# Minibinder edits against a Nitrosospira surface-adhesin protein E-like domain-containing protein

Target sequence: MRYLAAMLIAIFSASSSAEWVQFALGTTGPAYYDKDRIKDLGKGVISVWEKFVITDDLLKKSIAMDPSFKDYRYTVTRGNINCNEHKFARTAMYAYSTNRSPFFSYSYTEKDIEYIDIVPHSMGEELMRLLCPKK

Starting binder sequence: NREKFIQQARKQALKLKDDLEDEVYEAVISAIEKMKEKEASEELLKKLLRVLQFGIFLSSVDKDEEKRKENKEILSKQINKQLEKVIKEVQ

Structure prediction before any mutation:
Amino acid sequence: MRYLAAMLIAIFSASSSAEWVQFALGTTGPAYYDKDRIKDLGKGVISVWEKFVITDDLLKKSIAMDPSFKDYRYTVTRGNINCNEHKFARTAMYAYSTNRSPFFSYSYTEKDIEYIDIVPHSMGEELMRLLCPKK
Amino acid sequence: NREKFIQQARKQALKLKDDLEDEVYEAVISAIEKMKEKEASEELLKKLLRVLQFGIFLSSVDKDEEKRKENKEILSKQINKQLEKVIKEVQ
């Protein structure tokens, strides 16, 4: 009884913790970030996870490239916001169907990421405004 | 199966053409043809395909429909960074 309860608690604890907060609604649809998975990487850089519900345009392009994308529903991405320099980099992409495991992924190491300027009035600017310290 | 991956890479690159600066598009094409010429491994070709699929996602998500020049510059910078990494592994 104790060991089963301890195992269940450990399994439950490992699987908990995502709350998707909508932060933008654009021509590509709603965008969300995970408020429970924001990490301080130091030097004014934070790591954040975003979720995008796939648009018809992206789905059509993806199927045309690779038919295994036919059930593509949403994407979860990891990104870094440099709050001091106002730059952003997407460092990982995970494509999902209705299954809990992604069917496609791409990521690269921190040393290989490319930071770009956050474009004014973009979704990236809104995310920076919400998540970066106000100073 | 290498020839199938080469054909797929050309198709993916063509779908990105309008979203990339001309110089970066030509660099993608040049990388594909170099991989064919050098008989690059299936694993390296798959790595290129993953970079291009990531680019397709970026072109959909990070798009400001009123700032087409800026969209091209951003995507091109990101793709070129990853492309250079893949090209270095050729040979």
């Amino acid at each position: 009884m104790r060991y089963l309860a301890a195992m269940l608690i450990a399994i439950f604890s490992a699987s908990s913790s995502a709350e998707w907060v909508q932060f933008a609604l654009g021509t590509t649809g709603p965008a969300y970030y995970d408020k429970d998975r924001i990490k301080d990487l130091g030097k004014g850089v934070i790591s954040v996870w975003e979720k995008f519900v796939i648009t018809d345009d992206l789905l059509k392009k993806s199927i045309a490239m690779d038919p295994s994308f036919k059930d593509y529903r949403y994407t979860v991405t990891r990104g870094n916001i440099n709050c001091n320099e106002h730059k952003f980099a997407r460092t990982a992409m995970y494509a999902y169907s209705t299954n809990r495991s992604p069917f496609f992924s791409y990521s690269y190491t921190e040393k290989d990421i490319e930071y770009i300027d956050i474009v004014p009035h973009s979704m990236g600017e809104e995310l920076m405004r919400l998540l970066c310290p106000k100073k | 199966n290498r020839e199938k991956f080469i054909q797929q890479a050309r198709k993916q690159a063509l779908k990105l053409k309008d979203d990339l600066e001309d110089e970066v598009y030509e660099a993608v094409i040049s990388a594909i043809e170099k991989m064919k010429e050098k008989e690059a491994s299936e694993e390296l070709l798959k790595k290129l395909l993953r970079v291009l699929q990531f680019g397709i996602f970026l072109s959909s998500v990070d798009k400001d429909e009123e700032k087409r020049k800026e969209n091209k510059e951003i995507l091109s910078k990101q793709i070129n960074k990853q492309l250079e990494k893949v090209i270095k592994e050729v040979q």

All structures and outcomes below were computational predictions, and none was measured in a lab.

## Aspartate 19 to glutamate and phenylalanine 54 to glycine

In the starting binder, the first baseline, Asp19 in helix 1 only grazed target Lys61, while Phe54 in helix 3 lay against target Met93, Tyr106 and Tyr108. Predicted affinity fell sharply, and the baseline stayed. The mutant could not be placed reliably on the target. Losing the ring was a plausible cause, although the two edits were not separated here.

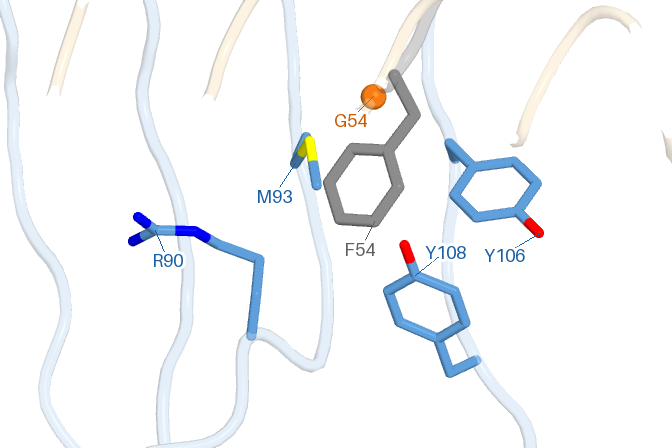
Phenylalanine 54 to glycine near target Arg90, Met93, Tyr106 and Tyr108, with the old side chain in gray, the new in orange and target residues in blue. Only one of the repeated predictions is pictured each time, with dashes for its possible hydrogen bonds; some don't hold up in repeat predictions, and the text doesn't count them.

## Phenylalanine 54 to glycine

This mutant changed only binder Phe54, the ring resting on target Met93, Tyr106 and Tyr108. It was predicted to bind more weakly and was dropped. Again no dependable binding mode emerged. Glycine probably left this methionine and aromatic patch uncovered, and its flexibility may also have loosened helix 3.

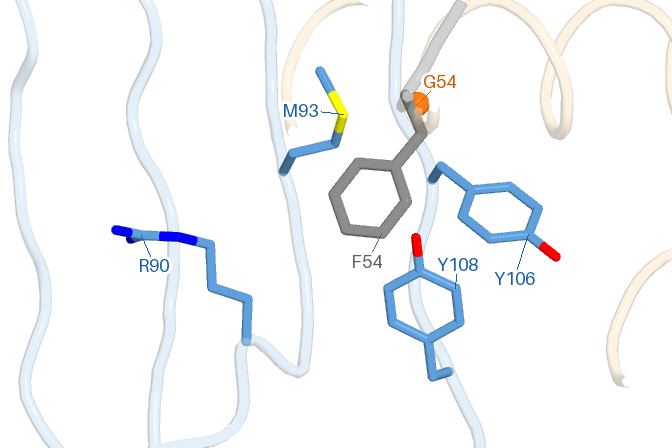
Phenylalanine 54 to glycine beside target Arg90, Met93, Tyr106 and Tyr108.

## Lysine 15 to glycine, aspartate 19 to arginine and lysine 81 to arginine

In binder helix 1, Lys15 leaned on target Met65 and Asp19 brushed target Lys61. Lys81, in helix 4, lay against target Asp112 and Glu114. Predicted affinity was essentially unchanged, so the baseline stood. Gly15 hardly reached Met65 and Arg19 brought a positive charge near Lys61, but Arg81 kept the Asp112 contact and formed a salt bridge with Glu114. These effects may have cancelled, or each may have been small.

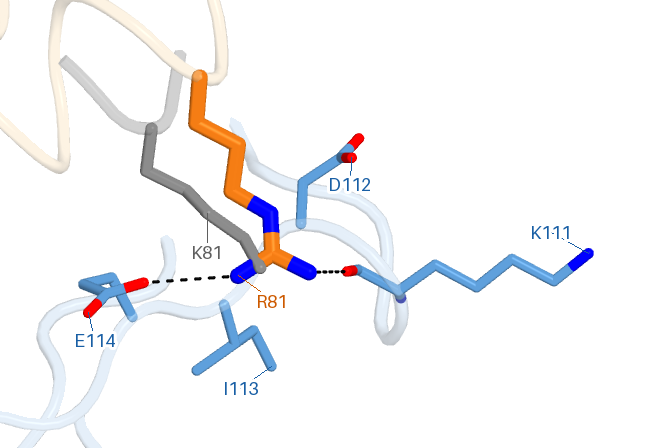
Lysine 81 to arginine near target Lys111, Asp112, Ile113 and Glu114.

## Glutamine 78 to histidine and lysine 81 to glycine

Both edits were in binder helix 4, where Gln78 touched target Ile116 and Lys81 touched target Asp112 and Glu114. The mutant was expected to bind about as well as the baseline and was not kept. His78 packed against and hydrogen-bonded to target Tyr108, while Gly81 only skimmed Glu114. Either the histidine compensated or the exposed lysine had contributed little.

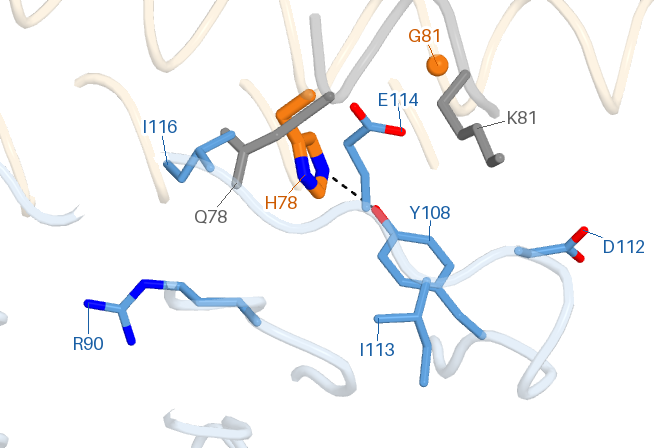
Glutamine 78 to histidine and lysine 81 to glycine, with target Arg90, Tyr108, Asp112, Glu114 and Ile116.

## Glutamine 8 to leucine and aspartate 62 to serine

Binder Gln8, in helix 1, hydrogen-bonded to the backbone of target Met65, and Asp62, in helix 3, formed a salt bridge with target Arg90. The pair was predicted to weaken binding greatly and was discarded. The mutant's position on the target was uncertain. Leucine's side chain cannot hydrogen-bond and serine has no charge, but neither loss could be blamed individually.

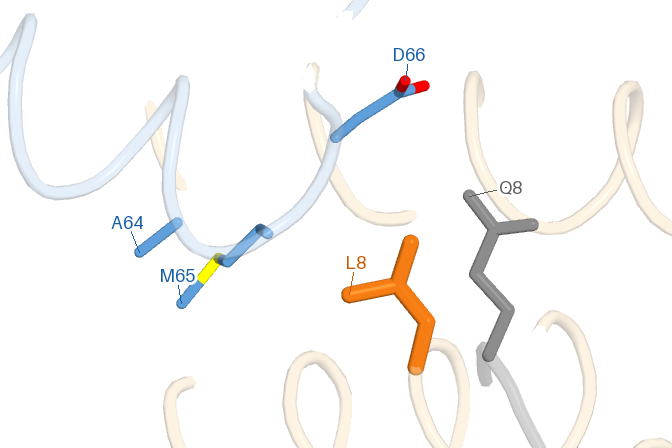
Glutamine 8 to leucine near target Ala64, Met65 and Asp66.

## Leucine 75 to tyrosine

Leu75, in binder helix 4, had no consistent contact with the target. Predicted affinity held level, and the baseline remained. Tyr75 did not engage the target either, which likely explained why the larger side chain made so little difference.

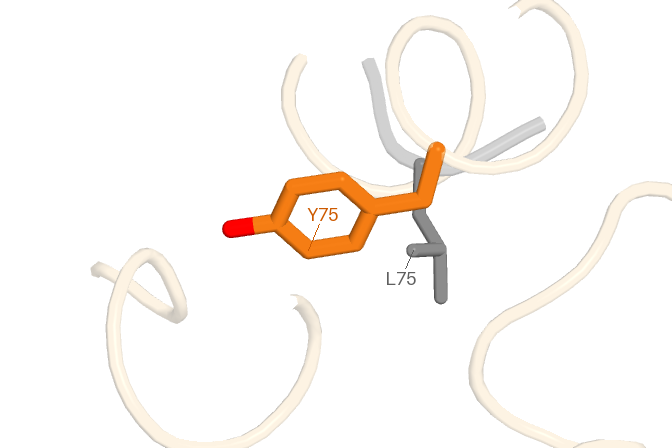
Leucine 75 to tyrosine, with no target residue near enough to be drawn.

## Arginine 50 to leucine, serine 60 to tyrosine and glutamate 65 to asparagine

Along binder helix 3, Arg50 lay across target Phe104 and Tyr106, Ser60 touched target Leu58, and Glu65 had no regular partner. This mutant was expected to be a weaker binder and was set aside. It gave no trustworthy complex. Tyrosine may have been too bulky at position 60, or leucine too short to replace arginine along the aromatic rings, but the cause remained unresolved.

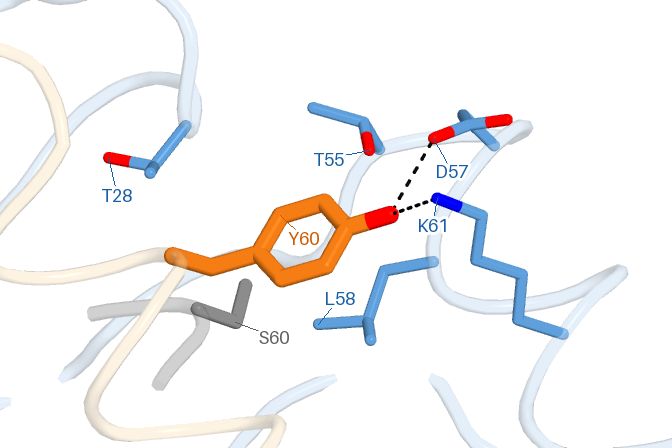
Serine 60 to tyrosine among target Thr28, Thr55, Asp57, Leu58 and Lys61.

## Phenylalanine 57 to arginine

Phe57, in the middle of binder helix 3, sat on target Phe52, Thr75, Thr77 and Met93. The edit was expected to reduce affinity, so phenylalanine stayed. No convincing placement was found for the mutant. Burying a charge on this uncharged face of the target's strands was probably costly, as was losing the flat ring.

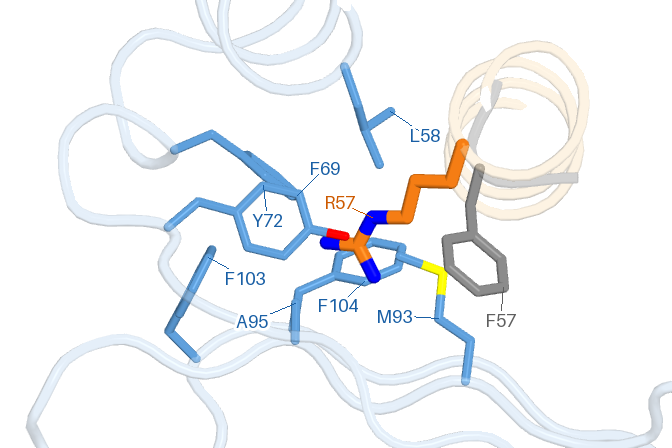
Phenylalanine 57 to arginine, overlaid on the baseline's pose, with target Leu58, Phe69, Tyr72, Met93, Ala95, Phe103 and Phe104.

## Valine 61 to leucine and aspartate 62 to leucine

In binder helix 3, Val61 touched target Phe52 and Asp62 paired with target Arg90. Predicted affinity barely moved, and the edits were not adopted. Leu61 still met Phe52, whereas Leu62 found no lasting partner. Binder Asp64 gained contact with target Gly26 and hydrogen bonds to target Thr27. The salt bridge therefore seemed replaceable, at least alongside these changes.

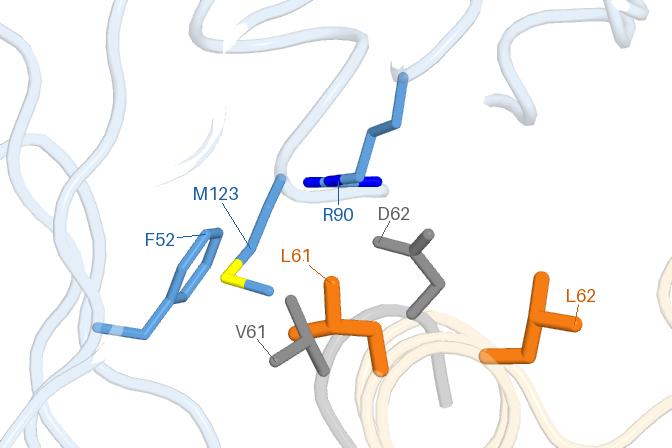
Valine 61 to leucine and aspartate 62 to leucine near target Phe52, Arg90 and Met123.

## Serine 60 to proline, aspartate 62 to leucine and isoleucine 74 to valine

Binder Ser60 and Asp62, in helix 3, contacted target Leu58 and Arg90 respectively, and Ile74, in helix 4, rested on target Ile116. The mutant was predicted to bind far more weakly and was rejected. Its docking was unreliable. Proline was the likeliest cause, since it disrupts helical hydrogen bonding and Leu62 had been tolerated in the previous mutant, but it was not tested alone.

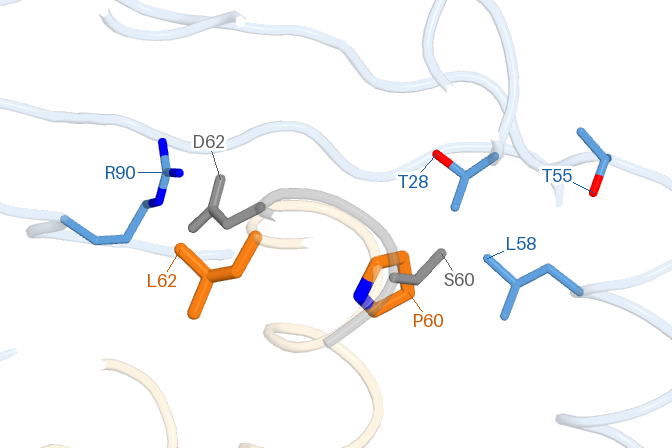
Serine 60 to proline and aspartate 62 to leucine, with target Thr28, Thr55, Leu58 and Arg90.

## Aspartate 19 to glutamate, serine 60 to isoleucine and lysine 77 to arginine

Binder Asp19 scarcely met target Lys61, Ser60 touched target Leu58, and Lys77, in helix 4, packed against target Glu114 and formed a salt bridge with it. Predicted affinity rose, and all three edits entered the baseline.

Ile60 packed against target Ser62, Met65 and Phe69, Arg77 kept the salt bridge, and Glu19 had no stable contact. The binder also shifted, bringing its Phe57 onto target Phe69, Ala95 and Phe104. In exchange, binder Gln8 and Gln12 left target Met65, and binder Arg50 left Phe104. A better hydrophobic fit around Ile60 was a reasonable explanation, though no mutant isolated it.

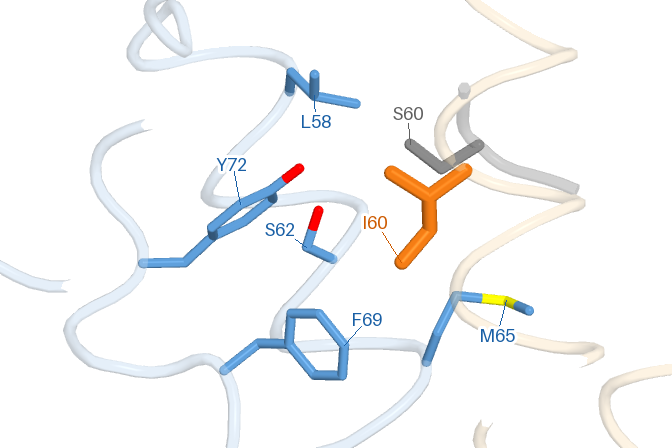
Serine 60 to isoleucine, with the old binder overlaid on the new pose, beside target Leu58, Ser62, Met65, Phe69 and Tyr72.

## Glutamine 82 to glutamate

In this baseline, Gln82 in binder helix 4 hydrogen-bonded to target Tyr106 and Asp112. The edit was predicted to leave binding much as it was and was not retained. Glu82 kept the bond to Tyr106 and packed against it, but placed a negative charge near Asp112. The added packing may have offset the repulsion.

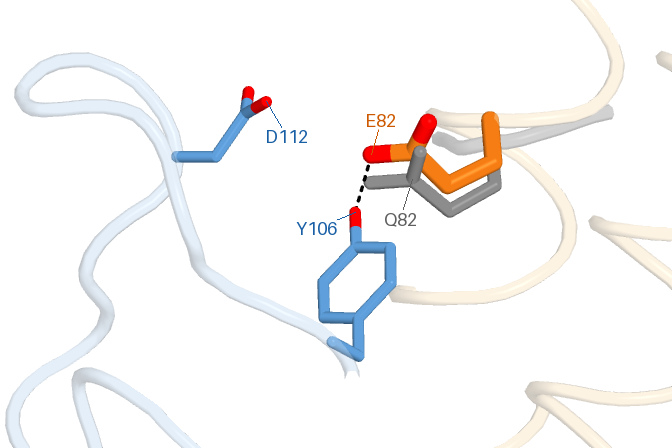
Glutamine 82 to glutamate beside target Tyr106 and Asp112.

## Aspartate 64 to histidine

Asp64, near the end of binder helix 3, had no persistent target contact in the baseline. The mutant was predicted to bind more tightly and became the baseline. His64 nestled against target Thr28, Phe52 and Leu58 and hydrogen-bonded to target Thr75. Binder Val61 gained contact with target Arg90 and Met93, although binder Glu65 came near the like-charged target Glu50. The partly hydrophobic site apparently preferred a neutral hydrogen-bonding side chain to a short charged one.

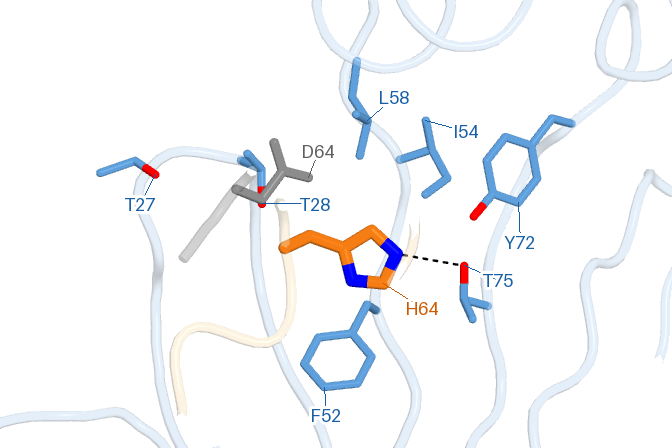
Aspartate 64 to histidine among target Thr27, Thr28, Phe52, Ile54, Leu58, Tyr72 and Thr75.

## Valine 61 to threonine

Binder Val61, in helix 3, now lay against target Arg90 and Met93. Predicted affinity fell, and valine was retained. Thr61 kept only Met93. Binder His64 gained hydrogen bonds to target Thr28 and Tyr72, but in the following binder loop Glu66 lost its bonds to target Thr27, and Lys67 its salt bridge with target Glu50. Threonine is about valine's size, so its polar hydroxyl probably suited this spot less than a methyl group.

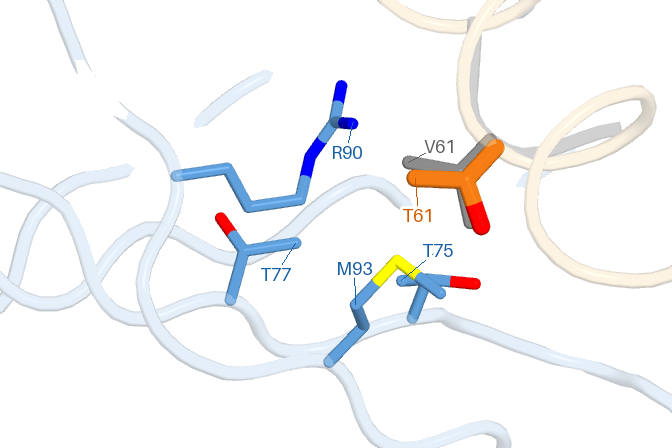
Valine 61 to threonine near target Thr75, Thr77, Arg90 and Met93.

## Phenylalanine 54 to tyrosine, glutamate 65 to alanine and lysine 81 to arginine

Binder Phe54 covered target Met93, Tyr106 and Tyr108. Binder Glu65 touched target Phe52 and formed a salt bridge with target Arg90, despite the nearby Glu50, while binder Lys81 just reached target Asp112. Together the edits were expected to reduce affinity, and none was kept.

Tyr54 stayed on Met93 and Tyr106 and hydrogen-bonded to Tyr108. Arg81 bonded to the Asp112 backbone and paired with target Glu114. Ala65, however, lost its partners, and binder Glu66 and Lys67 again let go of target Thr27 and Glu50. These losses may have outweighed the new bonds, though a cost from the tyrosine hydroxyl could not be excluded.

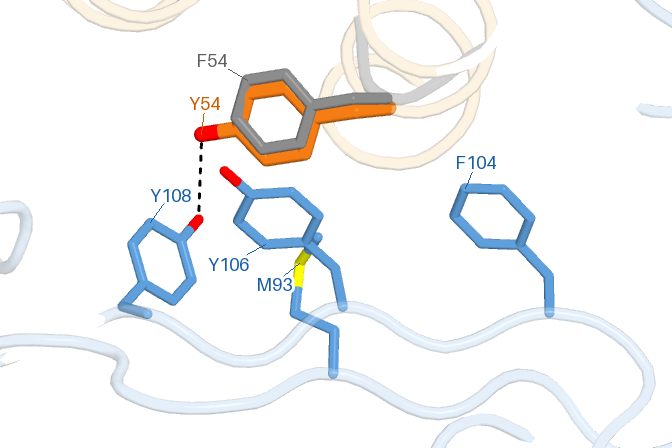
Phenylalanine 54 to tyrosine beside target Met93, Phe104, Tyr106 and Tyr108.

## Glutamine 53 to lysine

Gln53, in binder helix 3, made only glancing contact with target Phe104. The edit was predicted to strengthen binding and was carried into the baseline. Lys53 lay along Phe104 and hydrogen-bonded to target Ser68, suggesting that its longer chain could span both. Binder Ile60 gained contact with target Leu58, and His64 a backbone hydrogen bond to target Thr28. Binder Glu66 left target Met123 and Lys67 left target Glu50 and Phe88, so these loop contacts were apparently not essential.

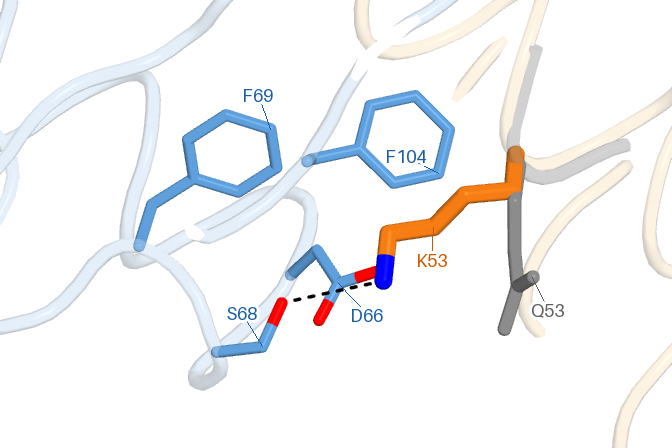
Glutamine 53 to lysine near target Asp66, Ser68, Phe69 and Phe104.

## Phenylalanine 57 to isoleucine

Binder Phe57 was by now surrounded by target Phe69, Thr75, Met93, Tyr94, Ala95 and Phe104. The mutant was expected to be a much weaker binder, and the baseline was unchanged. Ile57 no longer reached Thr75 or Tyr94. A few contacts formed elsewhere, but binder Ile60, Val61 and Lys63 lost target Phe69, Arg90 and Leu58 respectively. Hydrophobicity alone seemed insufficient: together with the arginine result, this suggested a pocket shaped for an aromatic ring.

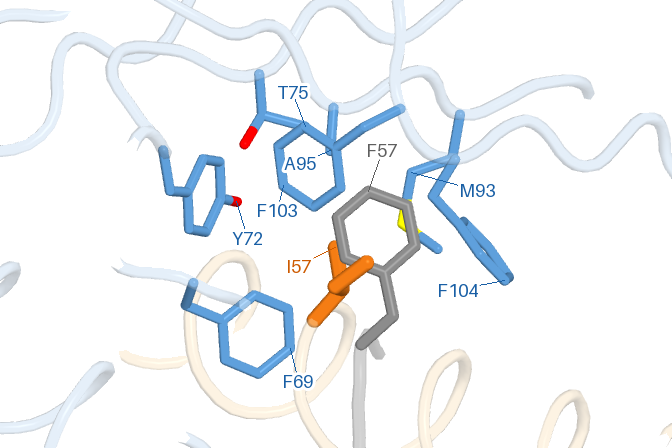
Phenylalanine 57 to isoleucine among target Phe69, Tyr72, Thr75, Met93, Ala95, Phe103 and Phe104.

## Histidine 64 to glutamine and leucine 75 to tyrosine

Binder His64 packed against target Phe52, Ile54, Leu58 and Thr75, hydrogen-bonding to Thr75 and, through the backbone, to Thr28. Binder Leu75 still had no regular contact. The pair was expected to enhance affinity, and both edits joined the baseline.

Gln64 kept Phe52, Leu58 and the bond to Thr75, while Tyr75 stayed clear of the target. Binder Lys53 and Ile56 gained target Phe69, and Glu65 gained target Phe88. Binder Phe54, Ile60 and Lys63 lost target Tyr108, Phe69 and Leu58 respectively. Because Tyr75 alone had made little difference on an earlier baseline, glutamine was the likelier contributor, although the contacts did not clearly explain the gain.

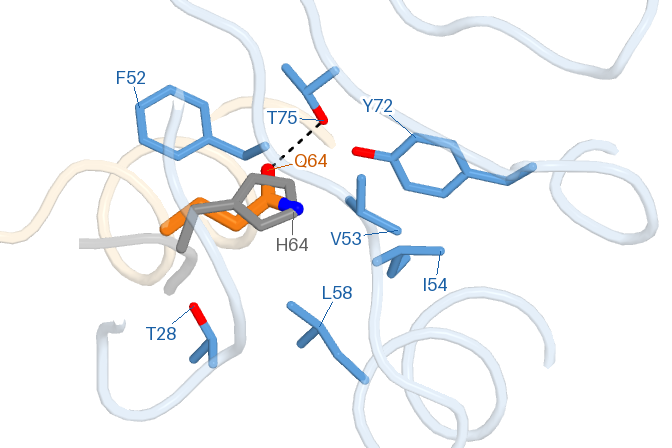
Histidine 64 to glutamine among target Thr28, Phe52, Val53, Ile54, Leu58, Tyr72 and Thr75.

## The final design and the target's preferences

Final binder sequence: NREKFIQQARKQALKLKDELEDEVYEAVISAIEKMKEKEASEELLKKLLRVLKFGIFLSIVDKQEEKRKENKEIYSRQINKQLEKVIKEVQ

This last baseline was the best design, with a confidently modelled interface, and was predicted to bind far more tightly than the starting binder. It carried Glu19, Lys53, Ile60, Gln64, Tyr75 and Arg77.

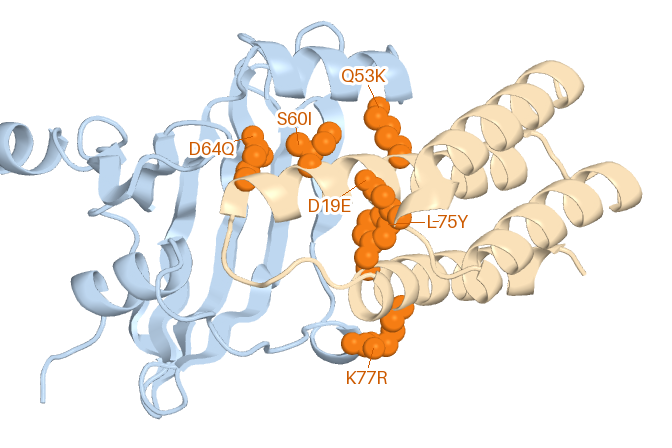
The whole final complex, with the target in pale blue, the binder in pale orange and side chains that differ from the start as orange spheres.

The predictions favored an interface carried by binder helix 3. At its center were Phe57, in the pocket lined by target Phe69, Met93, Ala95 and Phe104, and Phe54, over target Met93 and Tyr106. Beside these rings, they favored nonpolar side chains at binder positions 60 and 61: isoleucine toward target Leu58 and valine toward target Met93.

Further out, the favored side chains could both pack and hydrogen-bond. Binder Lys53 linked target Phe104 and Ser68, and glutamine at binder position 64, or histidine as second choice, linked target Phe52 and Thr75. Binder Asp62 and Glu65 complemented target Arg90, and binder Arg77 and Lys85 paired with target Glu114 and Asp112, though none of these salt bridges was shown to be essential. Binder positions 75, 78, 81 and 82 appeared more tolerant.

The predictions argued against removing the ring at binder position 54, placing a charged or branched side chain at 57, or putting a hydroxyl at 61. Proline or tyrosine at 60 and alanine at 65 also looked unfavorable, but were seen only alongside other edits.